The target was a heavy metal transporter from an unclassified Methylibium, and the sequence used may represent one domain of it. Its binding site spread over two helices, the neighbouring loops and adjoining strand residues.

Target sequence: MRTPLILATAGLLFMASAQAVTTTKITVNGMVCAFCAQGIEKKLSALPQTRAVYVDLGEKIVAVEAREGQTIDVDKVRAEIKDAGYDVVKVEAIEQSVESLRAAAAKAKKK

The binder was an antibody Fv, starting from: VH: QVQLQESGPGLVKPSETLSLTCTVSGFSISDYYWHWVRQAPGKGLEWLGVILYSGSTNYNTPFTSRLTISVDTSKNQFSLKLSSVTAADTAVYYCARDYYNRLDHWGQGTLVTVSS VL: EIVLTQSPDFQSVTPKEKVTITCRASQSVDRFLHWYQQKPDQSPKLLIKHASTLESGIPSRFSGSGSGTDFTLTINSLEAEDAATYYCQQNYTKSYTFGQGTKLEIK

Predicted complex (target, then binder):
Amino acid sequence: MRTPLILATAGLLFMASAQAVTTTKITVNGMVCAFCAQGIEKKLSALPQTRAVYVDLGEKIVAVEAREGQTIDVDKVRAEIKDAGYDVVKVEAIEQSVESLRAAAAKAKKK
Amino acid sequence: QVQLQESGPGLVKPSETLSLTCTVSGFSISDYYWHWVRQAPGKGLEWLGVILYSGSTNYNTPFTSRLTISVDTSKNQFSLKLSSVTAADTAVYYCARDYYNRLDHWGQGTLVTVSS
Amino acid sequence: EIVLTQSPDFQSVTPKEKVTITCRASQSVDRFLHWYQQKPDQSPKLLIKHASTLESGIPSRFSGSGSGTDFTLTINSLEAEDAATYYCQQNYTKSYTFGQGTKLEIK
Repeated sequence: MRTPLILATAGLLFMASAQAVTTTKITVNGMVCAFCAQGIEKKLSALPQTRAVYVDLGEKIVAVEAREGQTIDVDKVRAEIKDAGYDVVKVEAIEQSVESLRAAAAKAKKK
Repeated sequence: QVQLQESGPGLVKPSETLSLTCTVSGFSISDYYWHWVRQAPGKGLEWLGVILYSGSTNYNTPFTSRLTISVDTSKNQFSLKLSSVTAADTAVYYCARDYYNRLDHWGQGTLVTVSS
Repeated sequence: EIVLTQSPDFQSVTPKEKVTITCRASQSVDRFLHWYQQKPDQSPKLLIKHASTLESGIPSRFSGSGSGTDFTLTINSLEAEDAATYYCQQNYTKSYTFGQGTKLEIK
């Protein structure tokens, strides 16, 4: 890989520049309806900045992971969730990937 | 502008298959769910079924043995086939777009008459 | 499956009156109920989504309320062009259903 713009001498991965995972985790409120999760997932996955989406309305979670170097448009995500019939309770930026969230949720359900 | 346009024969003989196509313009058909709804003359709206992003379908229970909804993404169209029709299937047939679980765009409707 | 029962089936109303139409679900549909207007010889038109949110372009004289099993569509000051049939619809289950309709006439 070509050298990034940073730094100090030590040829790593240098530091790891802005390669941290950036996931927007949204806590939602509303009952689970047929097809609601699929609709939210489809629309949020279509946003240009989205790398991955996890929707679990039973656990009241919508999570959107940004593509490398991109920032999720939180106002757009709020609007999509509200348009789908859900209230946004809380918005958090977290360093955990959607893949990790999905795996953790699967483990917690003992399945 | 989003437009939905139903097309197909307006007259179908009893026991034959009713076949309609909905042509979608302004949006990609793979981005939404799509429904067929009908209305017999002087009657209310009757939901027939939906086709999802995955190509999976859900049909109203009375129609499960006779109804097929399918999509052709290359033509930006989806279709309805209803087999073994009778006079009771005479209705205006609407195609509609599902957006977050409500039908926000409708075609103009096409009357299909089942008659000898 | 979920039956939606509207009341009344028919109502003759005077312009500028407040009109109330109800929709009762046979079991809870939470907020996943929508209202449509169908004028004679026209396609249905979405008025209200998720019980109470006006669709873009719908006049503010229309409002919706309720959750669970009991829902209301209100027209605060009826206008002549509001003569139509009104339907509620639920999507809480995989089998979408419509109410039987409420016809409003101007008199």

Numbering is sequential along each chain. Binder residues are labelled VH or VL, and unlabelled residues belong to the target. One side of the site ran from the G30–F35 loop into a helix bearing K42 and K43, and the other from a helix bearing E80 and D83 through a short loop to D87. All structures and binding outcomes were computed, and none was measured. Each mutant was compared with the reference, meaning the best design up to that point.

## VH Y100→W

Predicted affinity fell with VH Y100→W in CDR-H3. The tyrosine had lain against G39, I40, K43, D83 and A84 and hydrogen-bonded to E80. Tryptophan covered much the same surface but bonded to D83 instead, while VH Y53 lost contact with G39. The larger ring probably fitted less well across the two helices.

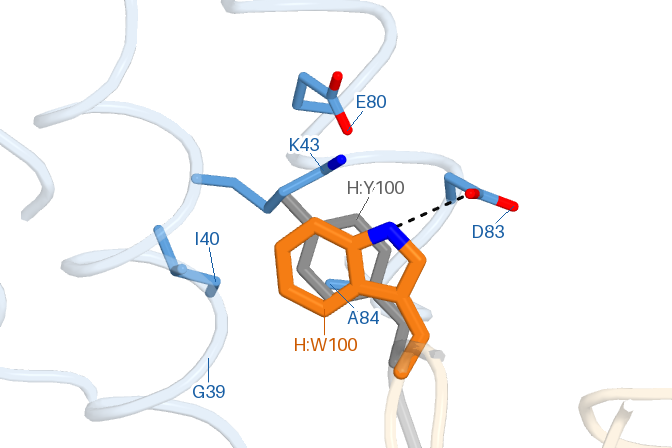
VH Y100→W beside target G39, I40, K43, E80, D83 and A84, with the old side chain gray, the new one orange and target residues blue. Dashes in these pictures mark polar contacts in a single prediction; the discussion ignores those that don't recur across predictions.

## VH D31→Q

The CDR-H1 replacement VH D31→Q was predicted to weaken binding greatly. Aspartate had only grazed K42 and K43, yet the mutant could not be placed reliably on the target. Such slight contacts do not explain the result, although a negative charge may have attracted the lysines from a distance.

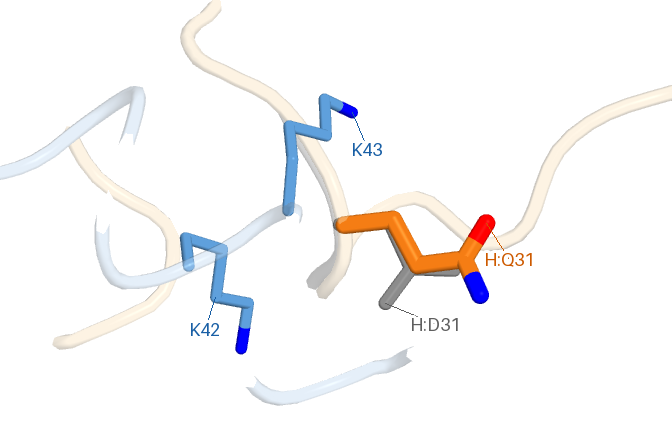
VH D31→Q, overlaid on the reference pose, near target K42 and K43.

## VL F32→V

With VL F32→V in CDR-L1, predicted affinity was lower. Phenylalanine had touched C33, C36 and Y86, spanning both sides of the site, whereas valine reached only M31 and C33. VL R31 also lost its packing and hydrogen bond with G85. A new backbone hydrogen bond between VL N91 and A34 apparently did not compensate.

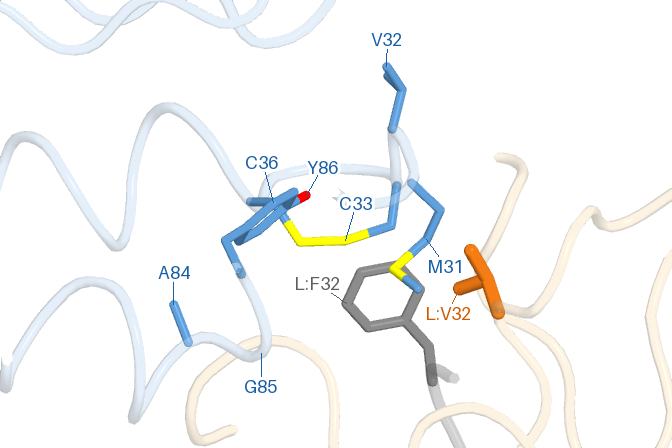
VL F32→V among target M31, C33, C36, G85 and Y86.

## VH Y33→W

Predicted affinity fell steeply after VH Y33→W in CDR-H1. Tyrosine had rested against F35 and hydrogen-bonded to Q38, and no dependable model of the complex emerged with tryptophan. The indole lacks the hydroxyl and may have been too broad for the space beside F35.

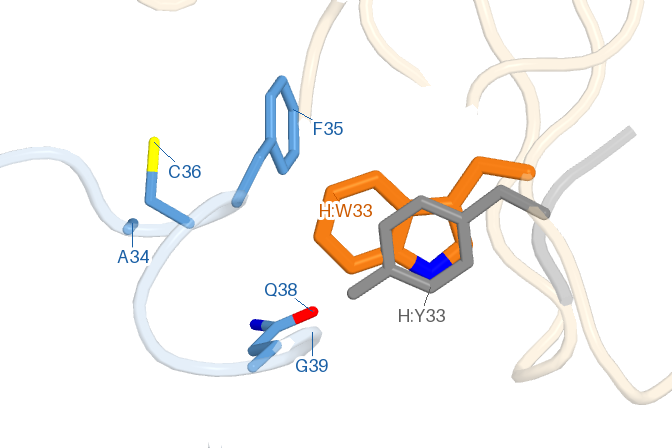
VH Y33→W next to target F35 and Q38.

## VL Y92→F

VL Y92→F, in CDR-L3, was predicted to strengthen binding, and this mutant became the reference. Both rings lay against M31 and C33, and the backbone hydrogen bond with A34 persisted, while VH Y53 lost contact with G39. The contacts offer no clear cause for the gain, but the largely nonpolar, sulfur-containing patch may have suited a ring without a hydroxyl.

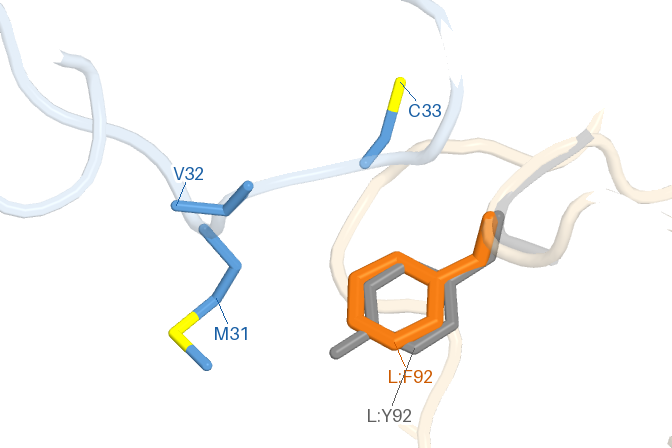
VL Y92→F alongside target M31, V32 and C33.

## VH R102→S

Predicted affinity was far lower for VH R102→S in CDR-H3. Arginine had formed a salt bridge with D83 and a hydrogen bond to its backbone. Serine is short and neutral, so it probably could not take over either role, and the mutant's position on the target was uncertain.

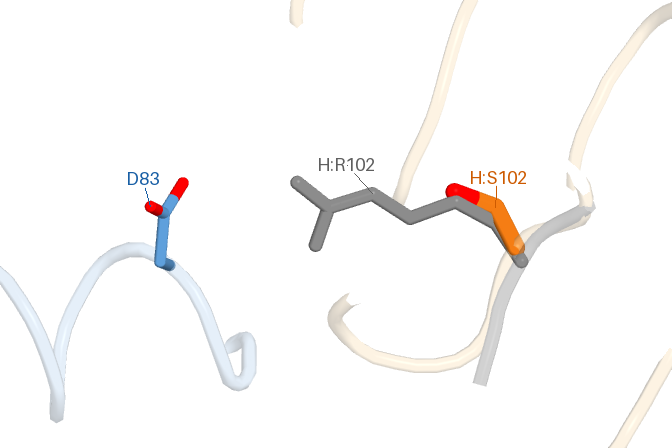
VH R102→S, overlaid on the reference pose, with target D83.

## VL D30→N

In CDR-L1, VL D30→N caused a large fall in predicted affinity. Aspartate had sat against M31 and hydrogen-bonded to its backbone, while asparagine yielded no trustworthy complex. Because the two are nearly the same size, the charge or hydrogen-bond-accepting ability of the carboxylate seemed to matter.

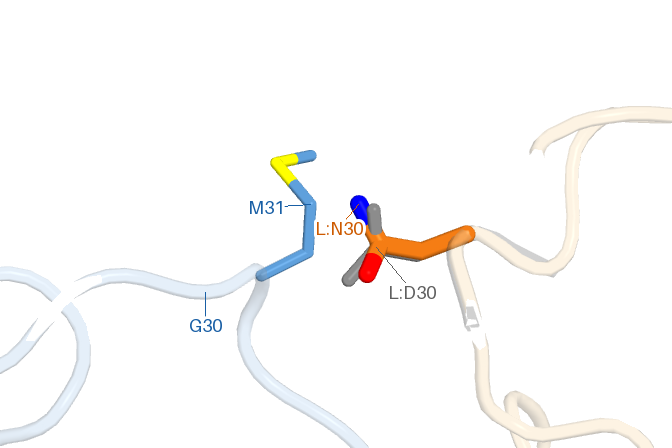
VL D30→N near target G30 and M31.

## VL D30→M

At the same position, VL D30→M was predicted to weaken binding severely. Methionine could in principle pack against M31, but it is a poor hydrogen-bond acceptor, and no convincing bound arrangement appeared. Together, the two replacements suggested that neither similar shape nor nonpolar surface could stand in for the carboxylate.

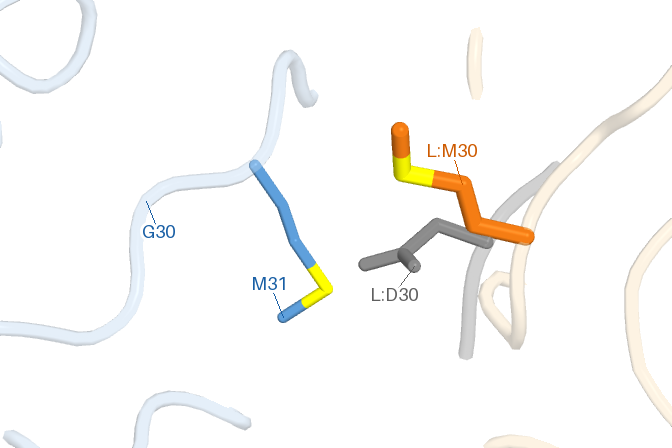
VL D30→M beside target G30 and M31.

## VH Y100→R

Predicted affinity dropped sharply with VH Y100→R in CDR-H3. Tyrosine had spanned both helices and bonded to E80, and the arginine mutant had no reliable placement. Arginine might have paired with E80 or D83, but it would also have brought positive charge near K43. Taken with the tryptophan result, this pointed to a preference for tyrosine's ring size and hydroxyl.

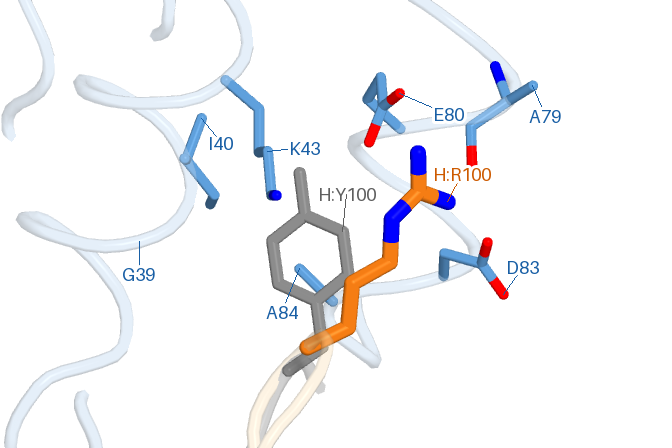
VH Y100→R, overlaid on the reference pose, among target I40, K43, E80, D83 and A84.

## VL Y96→W

The CDR-L3 mutant VL Y96→W had much lower predicted affinity. Tyrosine had been one of several side chains surrounding F35, and tryptophan left the binding geometry unresolved. As at VH Y33, there may have been too little room around F35 for a larger ring.

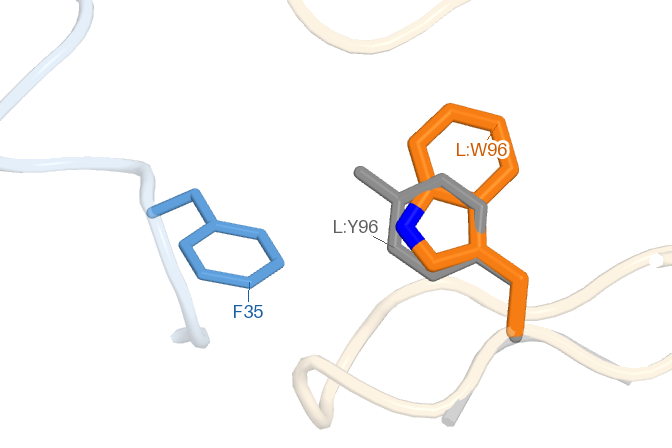
VL Y96→W, overlaid on the reference pose, with target F35.

## VL R31→N

VL R31→N, in CDR-L1, was predicted to weaken binding greatly. Arginine had lain along G85, hydrogen-bonded to its backbone and formed a salt bridge with D87. The mutant could not be modelled on the target with confidence, plausibly because asparagine lacked both the reach and the charge.

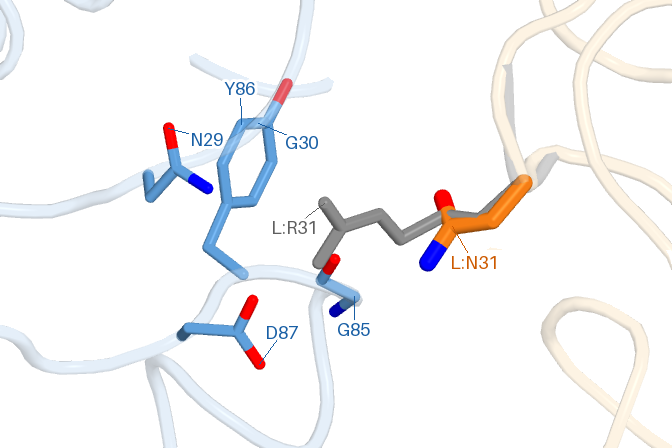
VL R31→N, overlaid on the reference pose, near target G85, Y86 and D87.

## VH Y99→H

Predicted affinity rose with VH Y99→H in CDR-H3, which joined VL Y92→F in the reference. Tyrosine had pressed against K43 and D83 and hydrogen-bonded to D83. Histidine retained only the hydrogen bond. The packing therefore seemed dispensable, and a smaller polar ring may have been easier to accommodate beside the acid.

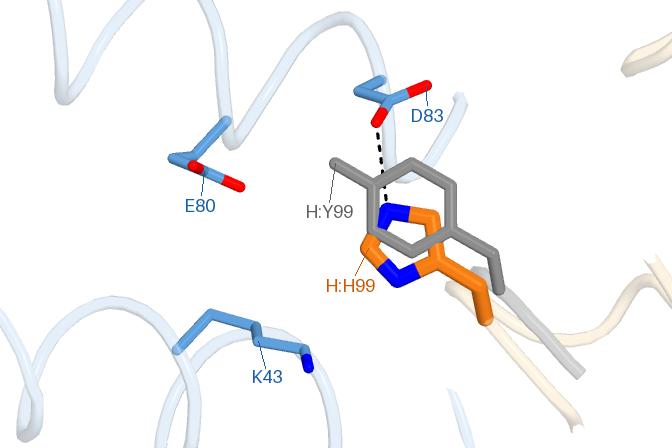
VH Y99→H with target K43, E80 and D83.

## VL F32→N

For VL F32→N in CDR-L1, predicted affinity was far lower. Like valine, asparagine touched M31 and C33 but gave up C36 and Y86. Packing was also lost between VH Y100 and K43, VL R31 and G85, and VL F92 and C33, although VH N101 gained a hydrogen bond to the A34 backbone. Both replacements suggested that the phenyl ring helped to seat other parts of the interface.

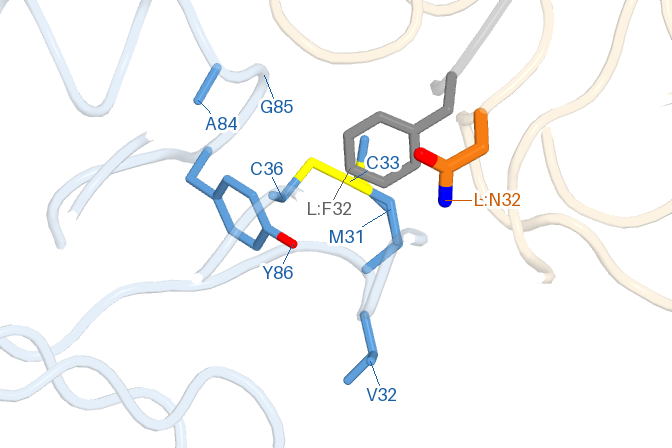
VL F32→N among target M31, C33, C36, G85 and Y86.

## VH Y53→F

VH Y53→F in CDR-H2 left predicted affinity essentially unchanged and was not carried forward. Phenylalanine kept the contacts with G39 and K42 and added Q38, while VH V50 lost touch with F35. The hydroxyl appeared to contribute little here.

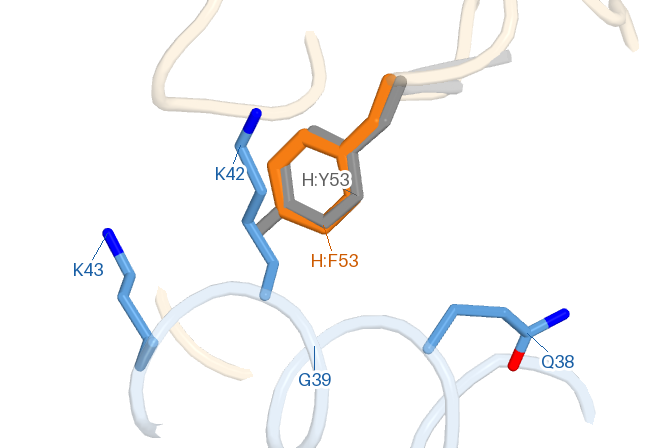
VH Y53→F alongside target Q38, G39, K42 and K43.

## VH N58→S

The CDR-H2 replacement VH N58→S was predicted to strengthen binding and entered the reference. Serine touched F35 as asparagine had, and VH V50 lost its contact with that ring. The smaller side chain may have eased crowding, but the contacts alone do not account for the gain.

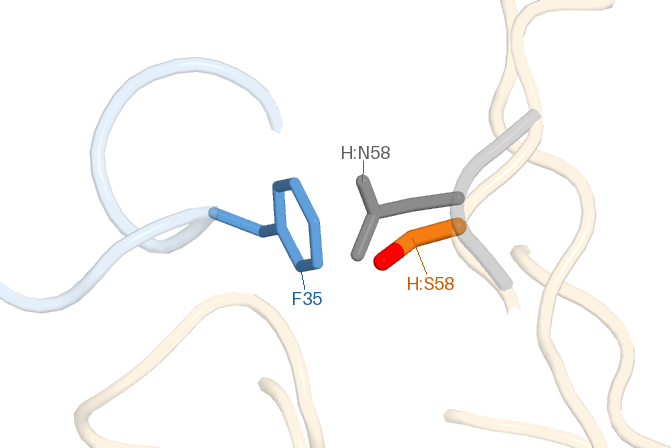
VH N58→S next to target F35.

## The resulting design

The best design combined VL Y92→F, VH Y99→H and VH N58→S. Its predicted affinity was far higher than that of the starting design, and its interface was modelled with confidence.

Final sequence: VH: QVQLQESGPGLVKPSETLSLTCTVSGFSISDYYWHWVRQAPGKGLEWLGVILYSGSTSYNTPFTSRLTISVDTSKNQFSLKLSSVTAADTAVYYCARDHYNRLDHWGQGTLVTVSS VL: EIVLTQSPDFQSVTPKEKVTITCRASQSVDRFLHWYQQKPDQSPKLLIKHASTLESGIPSRFSGSGSGTDFTLTINSLEAEDAATYYCQQNFTKSYTFGQGTKLEIK

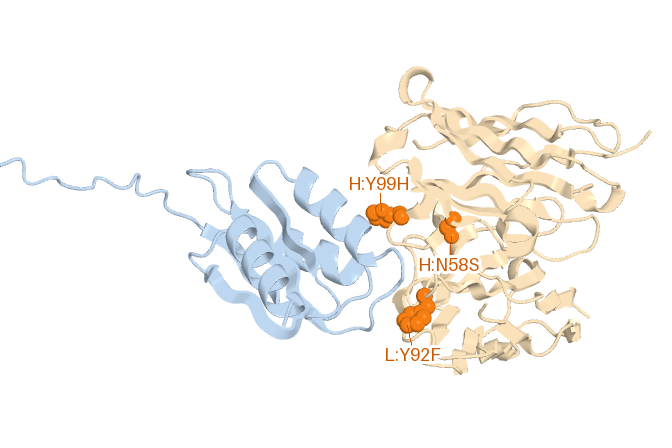
The whole final complex, with the target pale blue, the binder pale orange and the side chains that differ from the start as orange spheres.

The predictions favored single aromatic rings at the main packing positions. These were phenylalanine at VL 32 against C33, C36 and Y86, phenylalanine at VL 92 against M31 and C33, and tyrosine at VH 100 across the helices. Around F35, they favored tyrosine over tryptophan at VH 33 and VL 96, and a small serine at VH 58. Either tyrosine or phenylalanine served at VH 53.

The favored polar groups complemented the target's charges and exposed backbone. Arginine at VH 102 and histidine at VH 99 met D83, and arginine at VL 31 met G85 and D87. Aspartate suited VL 30 at the M31 backbone and VH 31 near the lysines, where it hydrogen-bonded to the K43 backbone in the final model. On these predictions, the changes to avoid were neutralizing those arginines and aspartates, shrinking VL F32, placing arginine at VH 100, and enlarging VH Y33, VH Y100 or VL Y96 to tryptophan.